This site on a YhbY family RNA-binding protein from Pseudomonadota posed a mixed chemical problem: a binder had to cover a small hydrophobic patch on a helix while accommodating nearby glutamates and the exposed backbone of adjoining loops. The binder was a 114-residue nanobody, numbered here sequentially rather than by an antibody scheme. All structures and binding effects described were computed, not measured.

Target sequence: MIELTIDQRKALRAEAHHLNPVASIGQNGLTPAVLKEIDGALKAHALIKVKLQGIEREVRPAMFAEICTALACAQVQHIGNILILWREKPEVEKPVAAKPTNRRTAKPKTKKQAAAALEHRRKSTR

Starting nanobody: QVQLVESGGGLVQAEGSLRLSCLVSGDIVSILLMGWYRQAPGKQREFVARITSLGNTKYADSVRGRFTISKDNSKKTLYLQMGSLQPEDTAVYYCRLLNGRSYWGQGTQVTVSS

Modelled complex:
Amino acid sequence: MIELTIDQRKALRAEAHHLNPVASIGQNGLTPAVLKEIDGALKAHALIKVKLQGIEREVRPAMFAEICTALACAQVQHIGNILILWREKPEVEKPVAAKPTNRRTAKPKTKKQAAAALEHRRKSTR
Amino acid sequence: QVQLVESGGGLVQAEGSLRLSCLVSGDIVSILLMGWYRQAPGKQREFVARITSLGNTKYADSVRGRFTISKDNSKKTLYLQMGSLQPEDTAVYYCRLLNGRSYWGQGTQVTVSS
């Protein structure tokens, strides 16, 4: 399970707000097939929503934790019947464009400062 | 394909103690919530205690302070330590496992004589 800082969690929650669920867990609960599907979605999208269908409310926090332990991903948020998961995508190949902000430079102090640094580096290094 | 097997029941004198075990066998991805229920003759099955994979516990008021639920994840075993037993604790005790759906054991008899 990946631990998030408070700031990382807030940023991921804001980014996830507009996402639609890409996977679901039904009344059969966690199965190998469900875990494989969620793992594939994390590899493809990094930040995903998973919908719970017919899952008793009492078990949902434990299910969330187990998924994140099994798939080495982060618990971003649990809202009702929605789980929000995050895992940094593997560095199999790097786009010419800069990666998400947590990779470009150490600790930009402001959003403007991070955006400027990102824009400057990406265009000049082609 | 999941099976729950309770053990540790038996006859015990009032104020005595017993430790129930529930072994989980079969092909299950994860044990998210387990619990104990009991049913006395002529009564409905009632909640006793439950524990989640996060370690959170809950007890029925009638057993709070006398019973302790615990688990051993490496052995896939749920336990119920029952102390200060009274005749009204006499029942068949059932193990429950919840991972999206519920699985139930066949039960173990606990009889408390006065």

In the starting model, CDR1 laid L32 against target V59, A62, M63 and E66, with binder V29 and S30 alongside. Binder R50 and R96 formed salt bridges to target E58 and E56, respectively, while N99 and R101 in CDR3 hydrogen-bonded to the target's backbone. Each variant was made from the running best.

## Variant 1: the middle of CDR3

Predicted binding to the target under N99K and G100N was improved. Binder position 99 traded a hydrogen bond to the backbone of target L30 for packing against N28. Where glycine had only grazed the surface, N100 rested on target Q27 and hydrogen-bonded to the backbones of G54 and E56.

The pose also shifted, bringing binder S53 to target E66 and binder R96 to target E58, while binder S30 left E66 for T31 and V29 lost some packing. Satisfying exposed loop backbone plausibly helped, although neither mutation was tested alone. Both were carried forward.

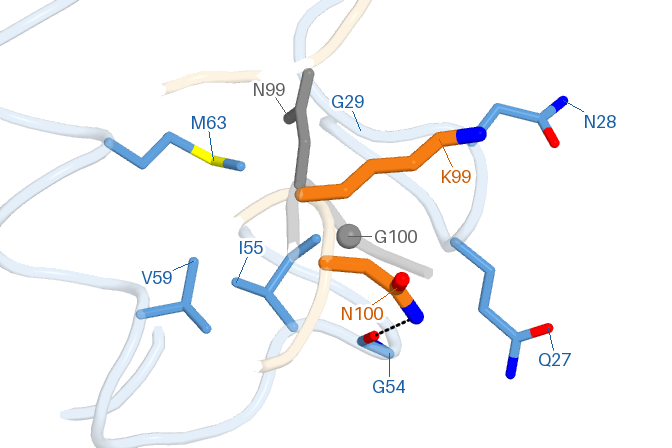
G100N and N99K near target Q27, N28, G54 and I55, with old side chains gray, new ones orange and target residues blue. Throughout, dashed lines are the polar contacts of just the one model drawn; only those that persist from model to model count as bonds in the text.

## Variant 2: CDR1 and CDR2

The S30G and L54R variant was predicted to leave the nanobody less able to bind. Binder S30 had hydrogen-bonded to the backbone of target N28 and packed against L30 and T31; glycine only brushed that loop. R54 reached target E66, which leucine had scarcely touched, but formed no salt bridge, and binder S53 lost its hydrogen bond to that glutamate. The new packing may not have repaid the lost polar contacts.

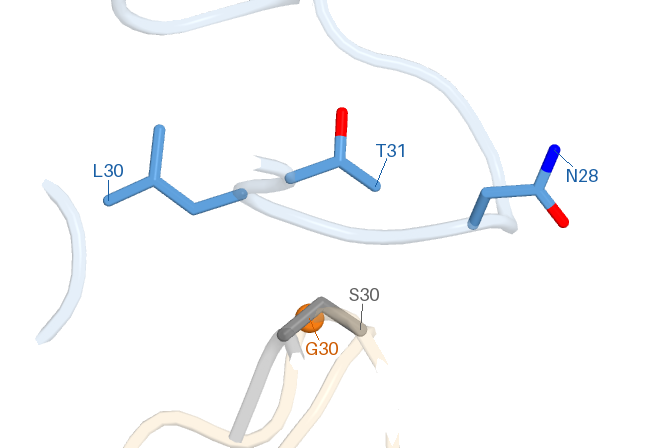
S30G beside target N28, L30 and T31.

## Variant 3: CDR1 and CDR3

In the model, L32V, L98T and K99R appeared to leave the binder worse at binding the target. L32 had spanned target L30, A62, M63 and E66, whereas the shorter valine reached only A62 and M63. In CDR3, T98 still met target V59 and R99 still met N28. Thinner hydrophobic coverage was a reasonable explanation, with the more polar threonine possibly contributing.

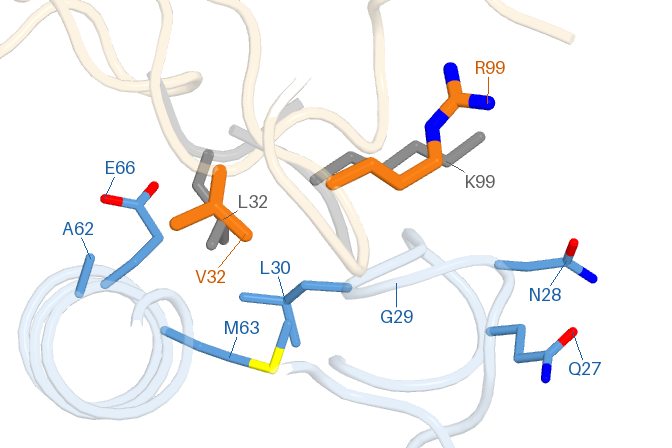
L32V and K99R with target N28, L30, A62, M63 and E66.

## Variant 4: positions 29, 32 and 101

Versus the running best, the V29A, L32S and R101M variant was predicted to be the weaker binder. A29 nearly lost touch with target P32. S32 hydrogen-bonded to the backbone of target L30 but gave up the helix contacts at A62, M63 and E66. M101 stayed against target E56 without a complementary charge, and binder N100 lost its bond to target G54. The added hydrogen bonds apparently could not offset these losses.

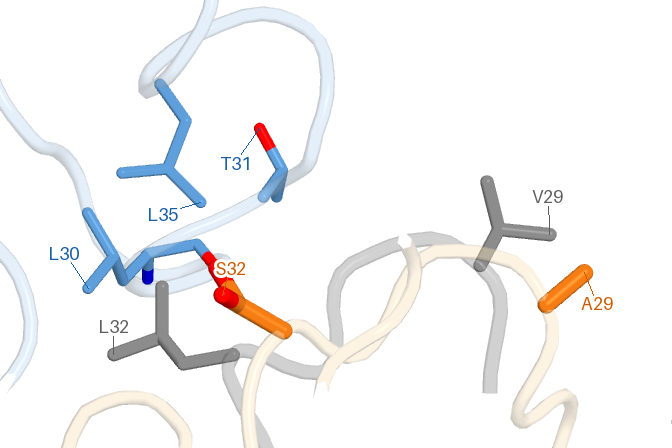
L32S and V29A near target L30, T31 and L35, with the old binder laid onto the new pose.

## Variant 5: a stretch of CDR2

Against the target, the S53R, L54R and G55D variant performed better than the running best in the predictions. R53 replaced serine's hydrogen bond to target E66 with packing and a salt bridge. R54 paired with the same glutamate and lay along target T69 and A70, where leucine had offered little. Binder position 55 made no consistent contact before or after.

Arginine's long, positively charged side chain seemed well suited to this acidic helix. L54R had formed no salt bridge in variant 2, so its value probably depended on its neighbors. All three mutations were carried forward.

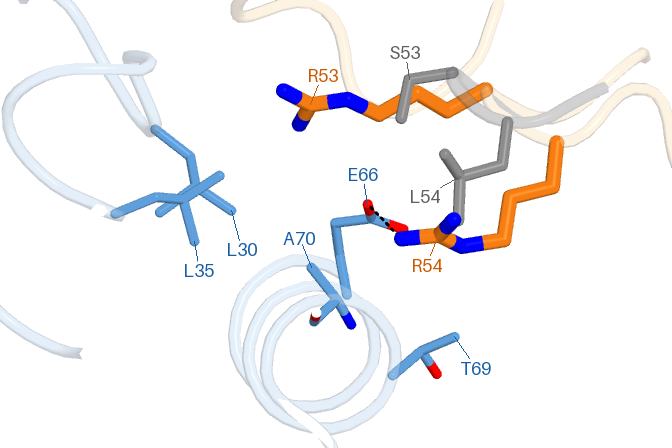
L54R and S53R with target L30, L35, E66, T69 and A70.

## Variant 6: positions 30, 99 and 100

Computed binding under S30N, K99S and N100D was severely impaired. The complex could not be modelled reliably, so the new contacts were unknown. Binder S30, K99 and N100 had all engaged the target loop from Q27 to T31. Disturbing them together may have loosened that hold, and aspartate would have brought a negative charge close to target E56.

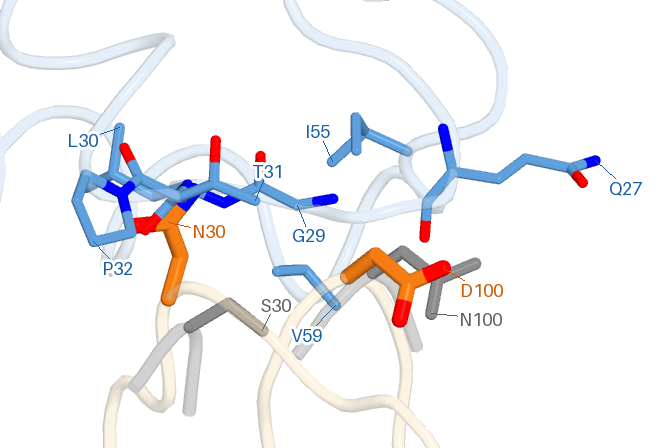
N100D and S30N near target Q27, L30, T31 and I55, with the variant laid onto the earlier design's pose.

## Variant 7: positions 30, 32 and 101

The S30A, L32N and R101N variant was expected to leave the nanobody far less able to bind. No dependable pose emerged. Judging from the old contacts, alanine removed a hydroxyl beside target N28, N32 put a polar amide where leucine had covered the hydrophobic patch, and N101 withdrew a positive charge from beside target E56. Any of these could have contributed.

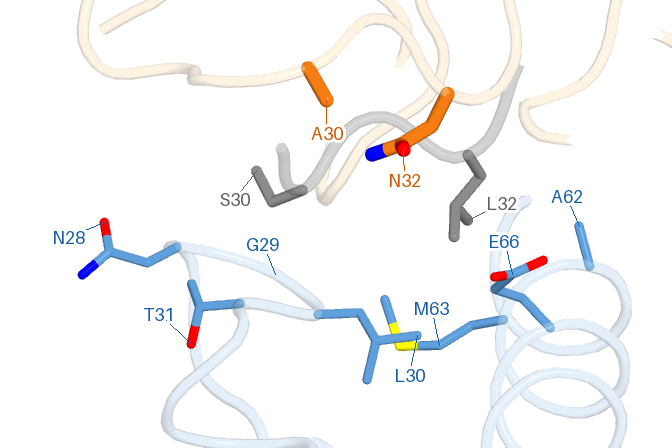
L32N and S30A near target N28, L30, A62 and M63, with the variant superposed on the earlier design's pose.

## Variant 8: positions 30, 101 and 102

In the model, S30I, R101F and S102D appeared to make the binder much worse at binding. Its placement on the target became uncertain. Binder S102 had hydrogen-bonded to target E58, and R101 had rested against E56, so the mutations made CDR3 more negative opposite an acidic surface. Repulsion was a plausible cause, as was a poor fit of isoleucine against the target's N28 loop.

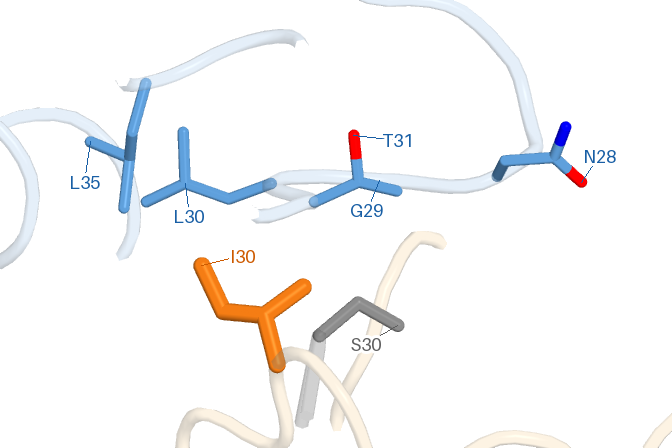
S30I beside target N28, G29, L30 and T31, with the variant laid onto the earlier design's pose.

## Variant 9: positions 30, 32 and 102

Compared with the running best, the S30I, L32I and S102D variant was predicted to be much the weaker binder. Again there was no trustworthy pose to inspect. Keeping binder R101 did not rescue a design carrying I30 and D102, which cast suspicion on replacing those hydrogen-bonding serines. However, isoleucine's different branching could also have disturbed the packing that L32 had supplied.

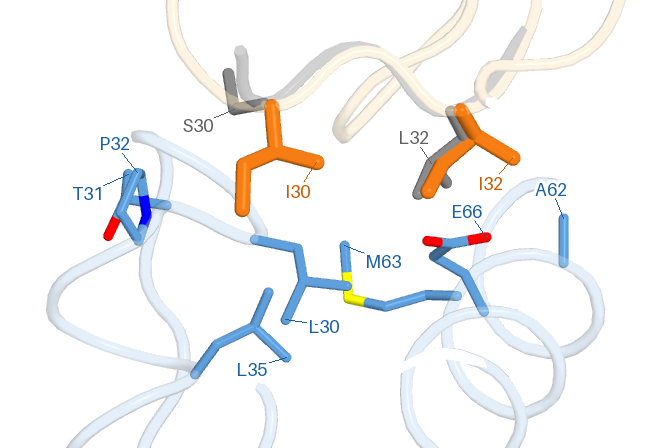
L32I and S30I near target L30, T31, A62 and M63, with the variant placed in the earlier design's pose.

## Variant 10: positions 99 and 100

The K99Y and N100K variant performed far worse than the running best in the calculations, which did not settle on a binding geometry. Binder K99 had leaned on target N28, and N100 had linked Q27 with the backbone at G54 and E56. Larger side chains may have fitted poorly between these target loops, but no new contacts were available to confirm it.

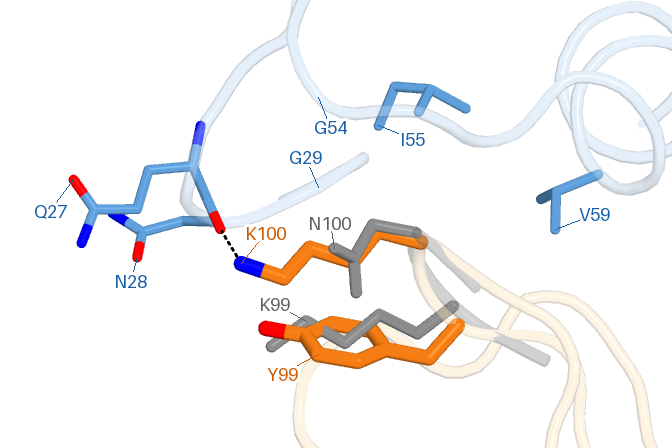
N100K and K99Y with target Q27, N28, G54 and I55.

## Variant 11: positions 30, 32 and 100

Modelled binding under S30A, L32I and N100S was impaired. A30 stayed against the target loop but lost the hydrogen bond to N28, and I32 kept the helix contacts but no longer reached target L30. S100 retained the backbone pairing with target E56 and exchanged a bond to G54 for one to Q27. Binder S102 gained a bond to target E56, yet these conservative mutations apparently cost more than they returned.

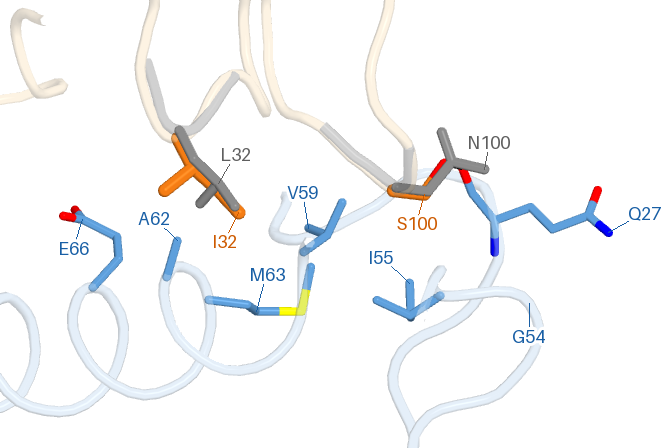
N100S and L32I with target Q27, G54, A62, M63 and E66.

## Variant 12: CDR2 and CDR3

The R53W, L98Y and S102H variant was predicted to leave the nanobody much less able to bind, and it could not be placed with confidence. Rings replaced the arginine paired with target E66, the leucine on V59 and the serine bonded to E58. Lost charge pairing and crowding were both credible explanations, but they could not be separated.

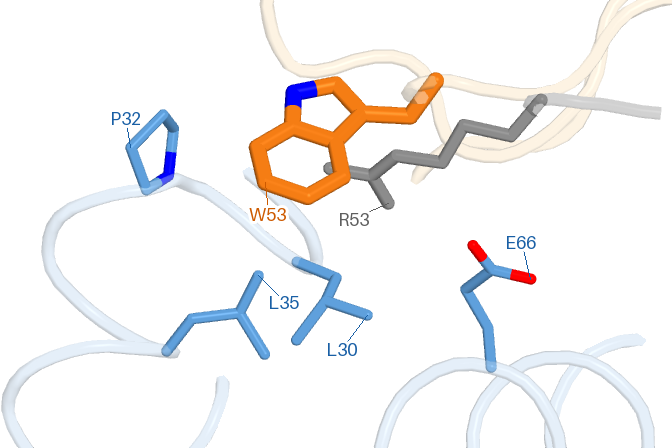
R53W with target L30, P32, L35 and E66.

## Variant 13: positions 30, 53 and 55

In the model, S30G, R53Y and D55G appeared to leave the binder far worse at binding. Glycine gave up serine's bond to target N28, while Y53 offered target E66 a hydrogen bond in place of a salt bridge. Binder V29 also lost target P32, and binder R54 lost T69. Position 55 still had no steady partner. Weakening the CDR1 and CDR2 contacts together may have accounted for the large drop.

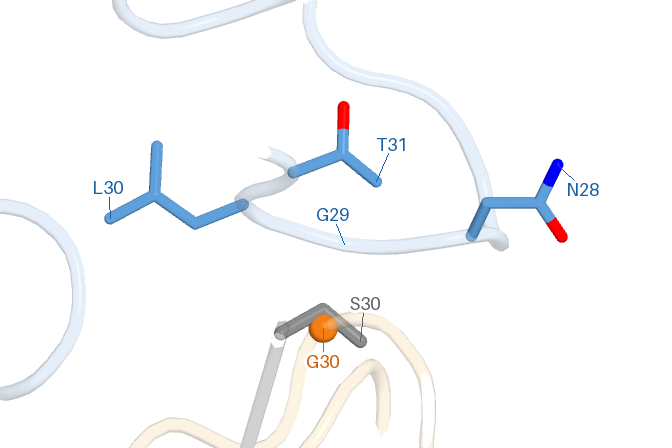
S30G next to target N28, G29, L30 and T31.

## Variant 14: positions 30, 33 and 52

Versus the running best, the S30G, L33S and T52D variant was predicted to be the stronger binder. G30 again only skimmed the loop that serine had bonded to, although binder V29 gained packing on target T31. Binder positions 33 and 52 had no stable target contact before or after.

The contacts did not explain the gain, since V29 had also reached T31 in variant 2. An indirect effect on loop shape was possible, and the earlier results with S30G argued against crediting glycine alone. All three mutations were carried forward.

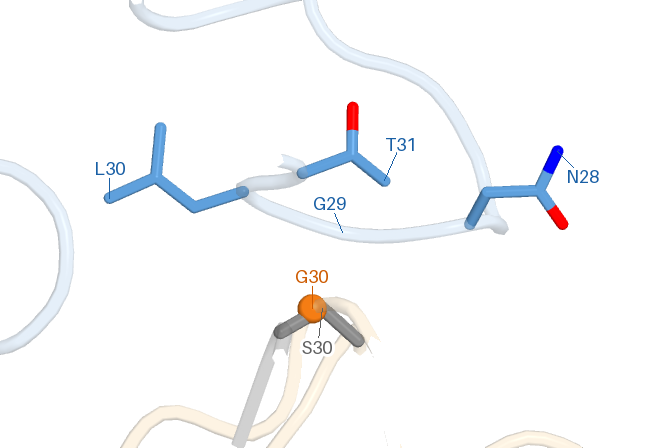
S30G alongside target N28, G29, L30 and T31.

## Variant 15: positions 53, 54 and 99

Against the target, the R53H, R54H and K99Q variant was computed to perform worse than the running best. Both histidines touched and hydrogen-bonded to target E66, but neither kept arginine's salt bridge. Also gone were R53's bond to the backbone of target L30 and R54's contact with T69. Q99 met target N28 as lysine had. Positive charge and reach therefore seemed to matter beyond simply touching E66.

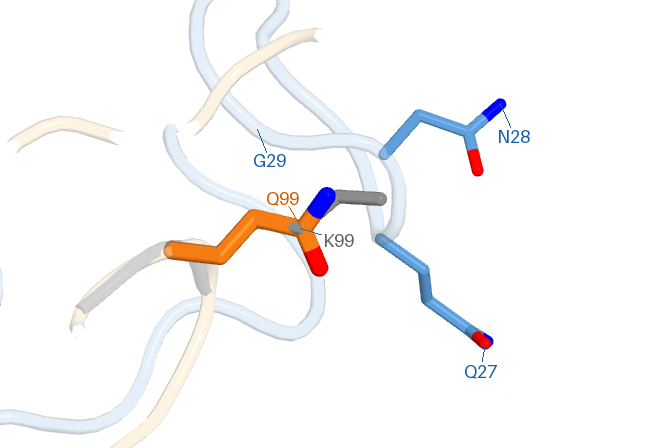
K99Q beside target Q27, N28 and G29.

## Variant 16: positions 30, 54 and 99

Predicted binding under G30S, R54L and K99N, all returns to starting residues, was greatly impaired. S30 recovered its bond to target N28, but L54 lost hold of the helix and N99 left N28. Binder R53 and S102 lost their hydrogen bonds to target L30 and E58, respectively. Binder D52 now sat close to target E66, suggesting that R54 had helped the design tolerate that aspartate.

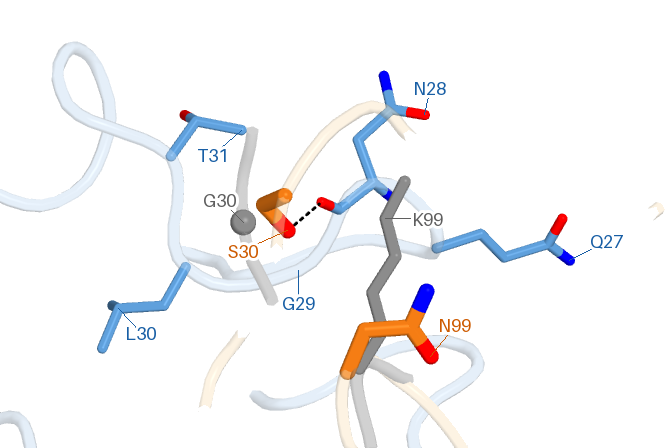
G30S and K99N with target Q27, N28, G29, L30 and T31.

## Variant 17: positions 32, 54 and 102

The L32A, R54Y and S102D variant was expected to leave the nanobody far less able to bind. A32 no longer reached target A62 or M63, Y54 lay against L35 and A70 instead of pairing with E66, and D102 touched V59 instead of bonding to E58. Binder R53 and R96 also lost their salt bridges, and D52 again approached target E66. Both hydrophobic coverage and charge matching appeared to suffer.

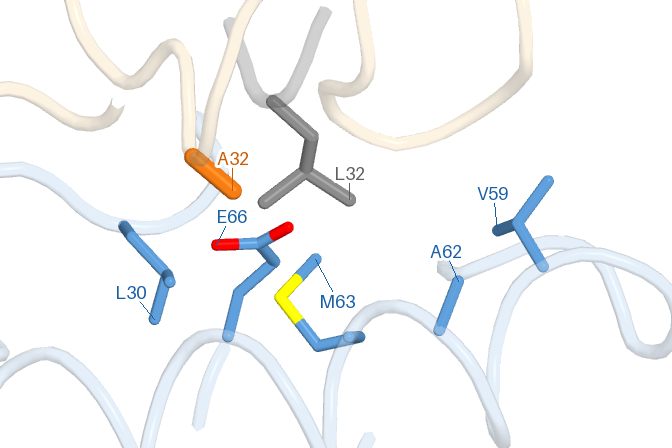
L32A with target L30, V59, A62, M63 and E66.

## The overall best and the target's preferences

Variant 14 was the overall best, with a confidently modelled interface and far better predicted binding than the start. It carried S30G, L33S, T52D, S53R, L54R, G55D, N99K and G100N.

Final nanobody: QVQLVESGGGLVQAEGSLRLSCLVSGDIVGILSMGWYRQAPGKQREFVARIDRRDNTKYADSVRGRFTISKDNSKKTLYLQMGSLQPEDTAVYYCRLLKNRSYWGQGTQVTVSS

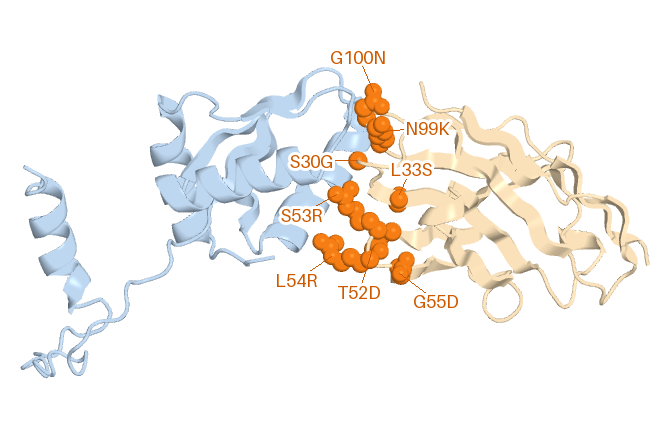
The whole final complex, with the target pale blue, the binder pale orange and side chains that differ from the start as orange spheres.

Because mutations always came in groups, preferences at single positions remained inferences. The predictions favored a hydrophobic center flanked by positive charge. Leucine at binder position 32 covered target L30, A62 and M63, and every variant replacing it fared worse; binder V29 and L98 added nonpolar contact with target T31 and V59. Arginine suited the acidic rim, with binder R53 and R54 on target E66, R96 on E58 and R101 on E56. Elsewhere in CDR3, the favored set was K99 against target N28, a compact polar N100 between the target loops, and S102 hydrogen-bonded to target E58.

The predictions favored keeping binder position 30 small, as glycine or serine depending on context. They disfavored combinations that put a shorter or polar residue at binder position 32, replaced the CDR2 arginines, especially with D52 nearby, or introduced aspartate at 100 or 102 opposite the target's glutamates.